# Side-chain swaps in a minibinder against a thioredoxin-like protein

The surface this binder covers is made mostly of loops, with acidic and polar side chains set among isoleucines and a tyrosine on a neighboring helix. It belongs to a thioredoxin-like fold domain-containing protein from an unclassified Hyphomicrobium.

Target sequence: MALSIAPVRALVDLETSALPDSRLEVLVVEIDNCIYCGLFRRDVAPTYTTSPRAKSAPMRFVDINAPDVDRLALQAPIDTIPTVLVVENGREVGRIAGYVGPEIFFHSLSQILPDRGP

The starting minibinder, 85 residues long: QSLAEMREIIEEYRERVDELEEMVERVGDPAEREEAETALKRLERDIRVAENMVDGDPELADQLAALRRLMRRVERSLRALRRMQ

All structures and outcomes here come from comparing computed models, not from measurement.

The binder meets the target with two helices. On helix 2, R42 and R45 form salt bridges with target D70, D46 hydrogen-bonds to target N65, and R48, V49, N52 and M53 cover the target loop from P77 to I81. On helix 3, D62 and Q63 meet target Y36, while A66, R69 and L70 follow the target loop from I31 to C34, and R73 pairs with target D63.

## E59->A/A66->E

Introduce E59->A/A66->E and what you get is a large decline in predicted binding. Beforehand, binder loop residue E59 hydrogen-bonds to target Y36, and A66 rests against target C34. The mutant cannot be placed reliably. Losing the bond or crowding a charge into alanine's space could each be responsible.

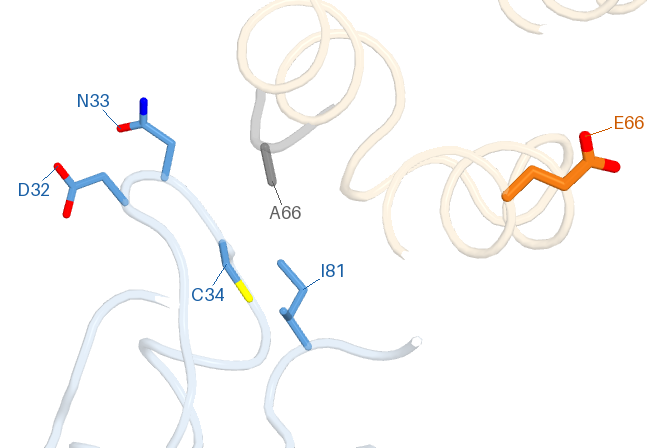
A66->E laid onto the earlier design's pose near target D32, N33, C34 and I81, with the old side chain gray, the new one orange and target residues blue. Throughout, dashed lines are the polar contacts of just the one model drawn; the description keeps to bonds found in a majority of the models.

## Q63->V

Note that Q63->V is expected to weaken the complex greatly. Binder Q63 lies against target Y36, and with valine no dependable arrangement emerges. Valine is shorter and less comfortable in a helix, so it may fail to reach the ring.

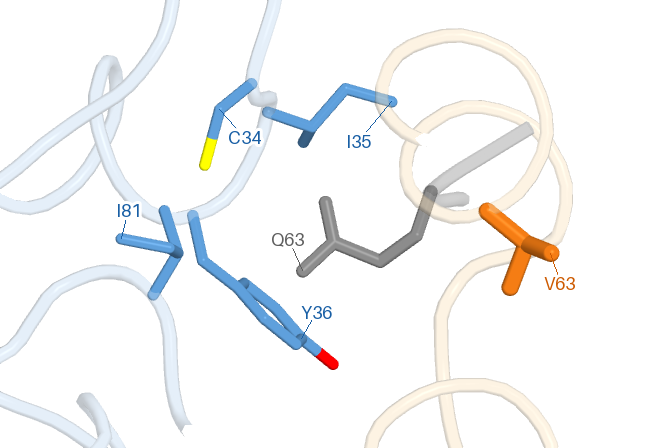
Q63->V with target C34, I35, Y36 and I81.

## D46->E/D62->E

Relative to the best design so far, D46->E/D62->E sharply weakens the modelled association. The binder's aspartates hydrogen-bond to target N65 and Y36 respectively, whereas the mutant's placement is uncertain. Both swaps keep the charge and add a methylene, which suggests that reach matters at one or both sites.

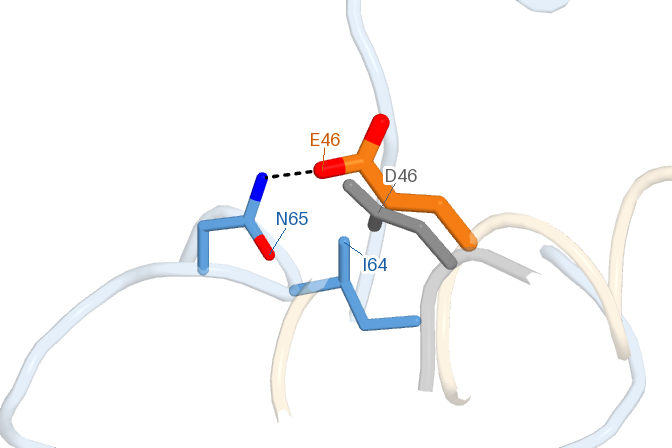
D46->E with target I64 and N65.

## L20->A/R73->P

The L20->A/R73->P mutant is predicted to bind less strongly. Binder position 20, on helix 1, has no lasting target contact either way. Proline at 73 loses the salt bridge to target D63 and only grazes N65, and binder R42 also lets go of that asparagine. Proline may distort helix 3, but L20->A could contribute by loosening the fold.

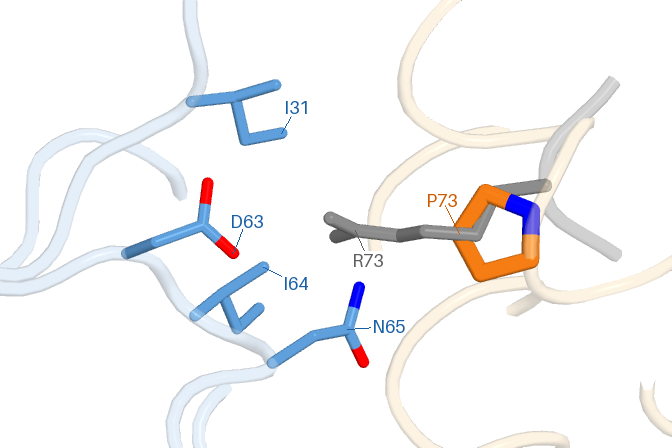
R73->P with target I31, D63, I64 and N65.

## A65->G

Introduced into the binder, A65->G improves the predicted affinity. This helix 3 position only brushes target N33 before and after, but its neighbor A66 gains a backbone-to-backbone hydrogen bond with N33. Removing the methyl group plausibly lets the two main chains approach. This mutant becomes the best design so far.

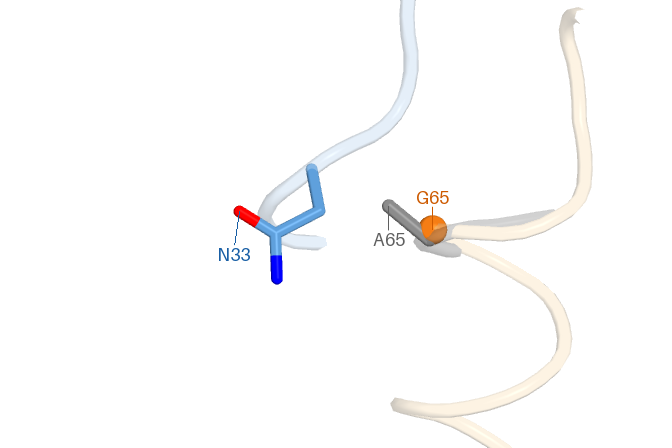
A65->G with target N33.

## S77->Y

In the models, S77->Y seems to hurt binding badly. Binder S77, on helix 3, has no consistent target contact, yet the tyrosine mutant cannot be docked convincingly. The contacts do not explain this result.

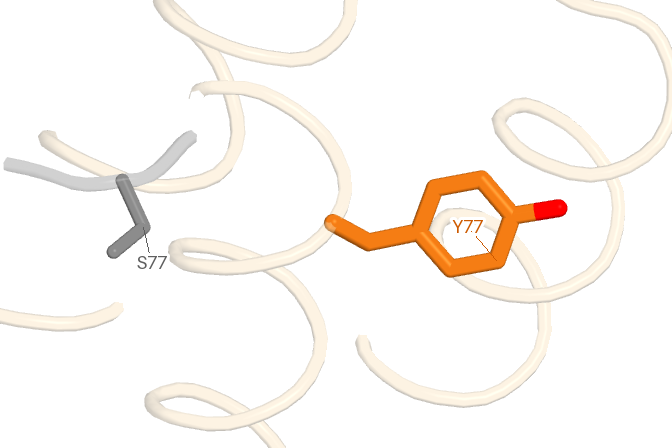
S77->Y laid onto the earlier design's pose, with no target residue close enough to draw.

## R73->G

Introduce R73->G and you get a steep decline in computed binding. Binder R73 now lies against target I31 and N65 and pairs with D63. Glycine keeps only a faint touch on N65, and binder R42 loses its hold on that residue too. The missing charge pair and a more flexible helix are both plausible causes.

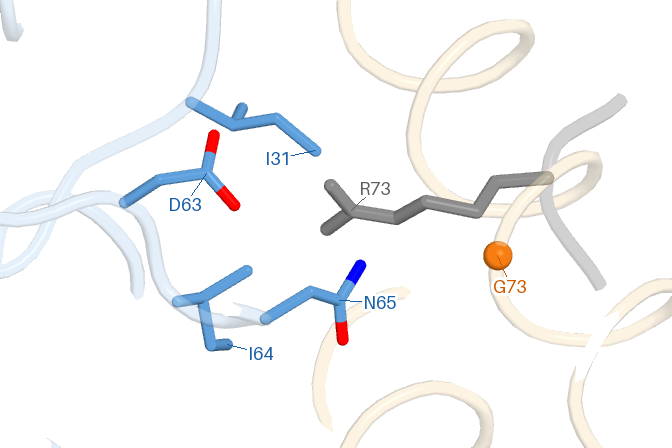
R73->G with target I31, D63, I64 and N65.

## R73->V

R73->V is expected to weaken the complex. Valine gives up the contacts with target D63 and I31 and hardly reaches N65. Binder R45 and V49 pick up contacts with target I78, and V49 with I64, but these apparently cannot replace a long, positive side chain.

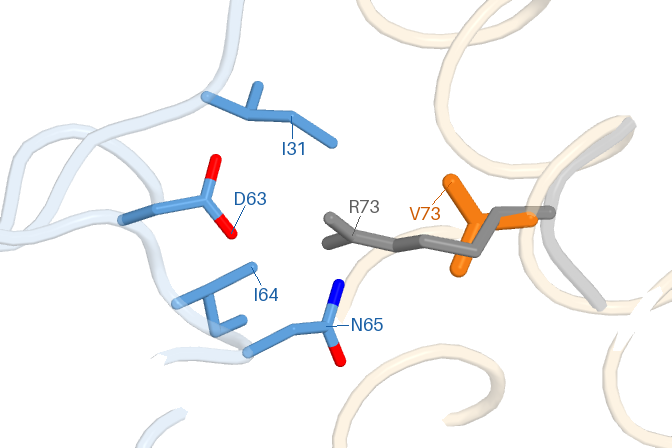
R73->V with target I31, D63, I64 and N65.

## V49->F

Relative to the best design so far, V49->F greatly weakens the predicted association. Binder V49 nestles against target D79 and I81, and with phenylalanine the complex has no trustworthy arrangement. The ring is probably too large for this space.

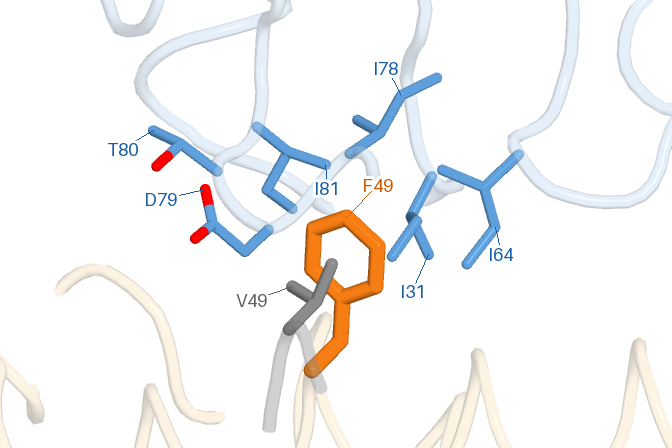
V49->F with target I31, I64 and I78 through I81.

## D62->N

The D62->N mutant probably binds more strongly, according to the prediction. Like aspartate, the binder's asparagine hydrogen-bonds to target Y36 and lies against it, so the contacts do not explain the gain. Shedding a negative charge while keeping the same length may suit this acidic surface. N62 is carried forward with G65.

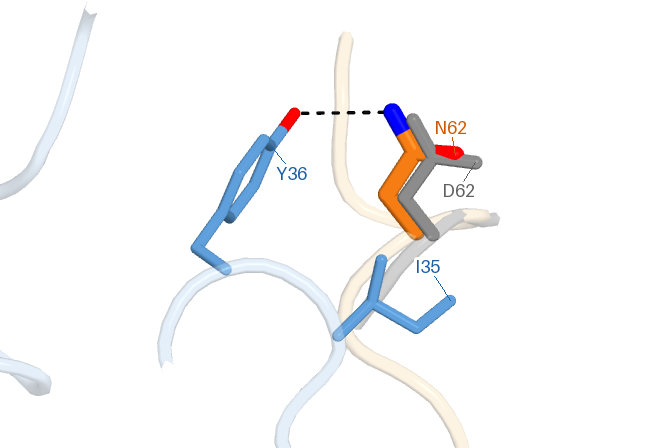
D62->N with target I35 and Y36.

## E34->R

Introduced into the binder, E34->R leaves the predicted affinity about the same. Neither residue at this helix 2 position keeps contact with the target, which may be why reversing the charge matters so little. The swap is not kept.

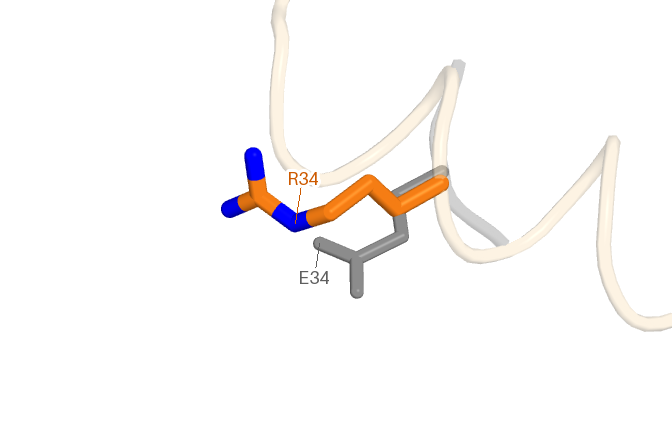
E34->R, with no target residue close enough to draw.

## R42->K/R45->N

R42->K/R45->N seems to hurt modelled binding. Both binder arginines lose their salt bridges to target D70 and their hydrogen bonds to the target backbone, at N65 and I64 respectively. K42 still touches N65, while N45 touches I64 and hydrogen-bonds to N65. Binder K41 takes up a salt bridge with D70, apparently without making up the loss. The effects of the two swaps cannot be separated.

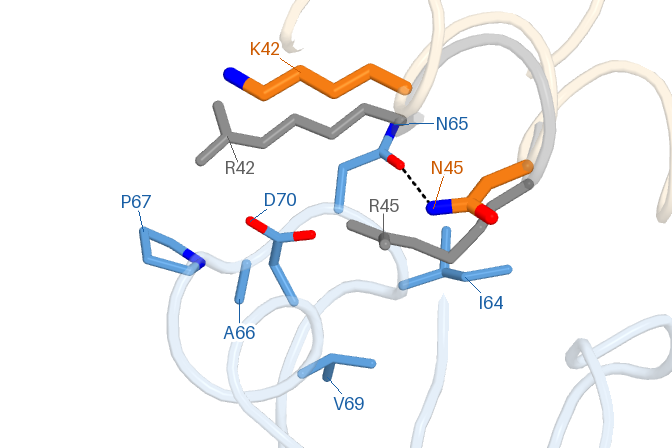
R42->K/R45->N with target I64, N65, V69 and D70.

## R42->Y

Introduce R42->Y and the result is a large drop in predicted binding. Tyrosine lies against target N65 and D70 and hydrogen-bonds to D70, but lacks arginine's salt bridge and its bond to the N65 backbone. Binder K41 again pairs with D70, so a nearby positive charge seems a poor substitute for an arginine that makes both interactions.

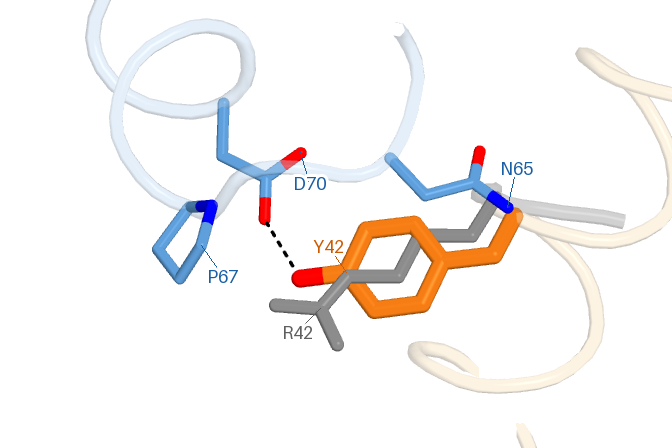
R42->Y with target N65, P67 and D70.

## R69->S/L70->I

Note that R69->S/L70->I is expected to strengthen the complex. In the best design so far, binder R69 leans on target I31 and no longer has its initial salt bridge to D32. Serine instead hydrogen-bonds to target N33, while isoleucine keeps leucine's contact with I31. A short polar group may suit this loop, though the altered hydrophobic shape could also help. Both swaps are carried forward.

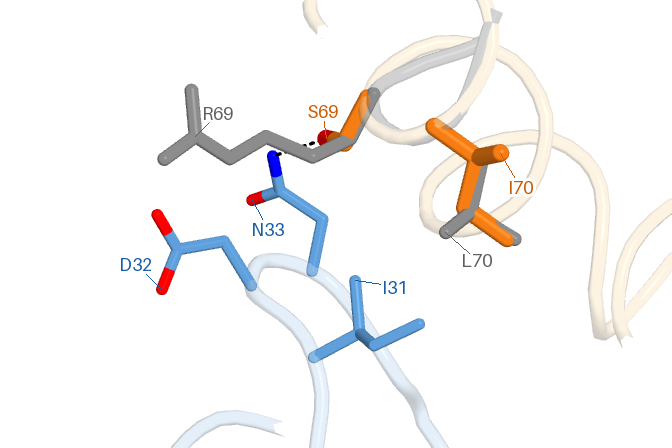
R69->S/L70->I with target I31, D32 and N33.

## R73->V alongside N62, S69 and I70

Relative to the updated best design so far, R73->V severely weakens the computed association. Again the salt bridge to target D63 disappears and the N65 contact fades. This time binder R42 also loses its bond to the N65 backbone, and R45 and M53 part from target V69 and I81, which may account for the larger penalty.

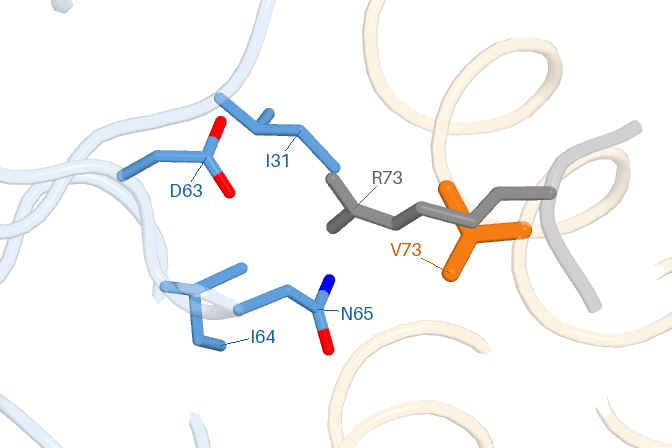
R73->V with target I31, D63, I64 and N65.

## R42->P/R73->S

The R42->P/R73->S mutant is predicted to bind far less strongly. The salt bridges to target D70 and D63 from these positions both vanish. Binder S73 hydrogen-bonds to target N65, but P42 scarcely reaches it and may bend helix 2. Binder V49 and M53 also leave target I81, suggesting a wider disturbance that either swap could cause.

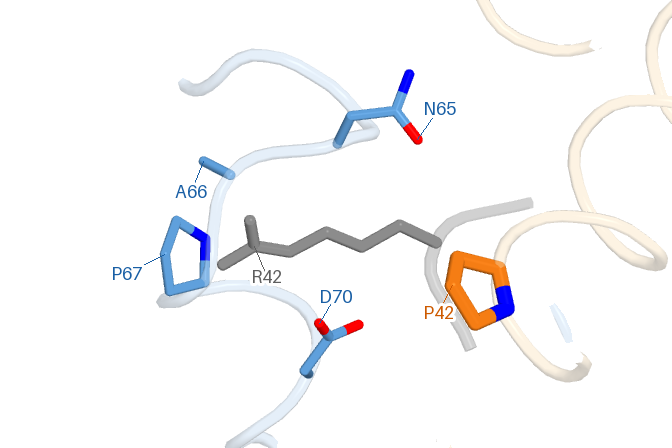
R42->P with target N65, A66, P67 and D70.

## What this target wants from a binder

The best design overall carries D62->N/A65->G/R69->S/L70->I. Its interface is modelled with confidence, and its predicted binding is far better than that of the starting design.

Final sequence: QSLAEMREIIEEYRERVDELEEMVERVGDPAEREEAETALKRLERDIRVAENMVDGDPELANQLGALRSIMRRVERSLRALRRMQ

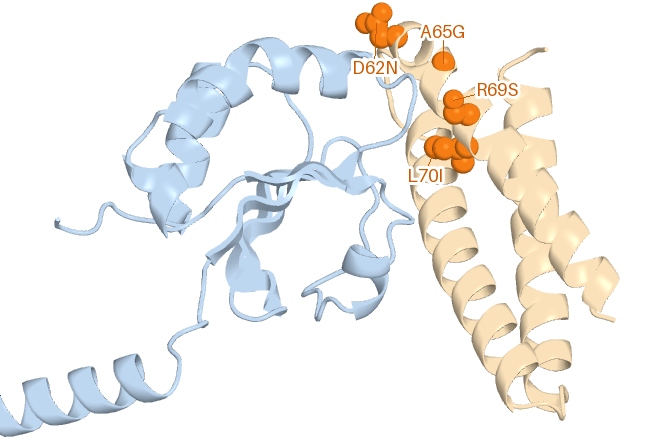
The whole final complex, with the target pale blue, the binder pale orange and the side chains that differ from the start as orange spheres.

The predictions favor arginines at binder positions 42, 45 and 73, reaching target D70, D63 and the backbone of I64 and N65. The evidence is firmest for R73 and R42, since R45 changes only in a double mutant.

Along helix 3, they favor a neutral hydrogen-bonding asparagine at 62 and glutamine at 63 against target Y36. Small residues (G65, A66 and S69) suit the approach to target N33 and C34. Modest hydrophobic side chains cover the target's isoleucines, with I70 on I31, and V49 and M53 on I81. Binder D46, R48 and N52 complete the interface, although R48, N52 and M53 are untested.

The predictions argue against replacing the anchoring arginines, putting aromatic rings at 49 or 77, and shortening Q63 to valine. With less certainty, because the swaps come in pairs, they also disfavor prolines in the contact helices and glutamates at 46, 62 or 66.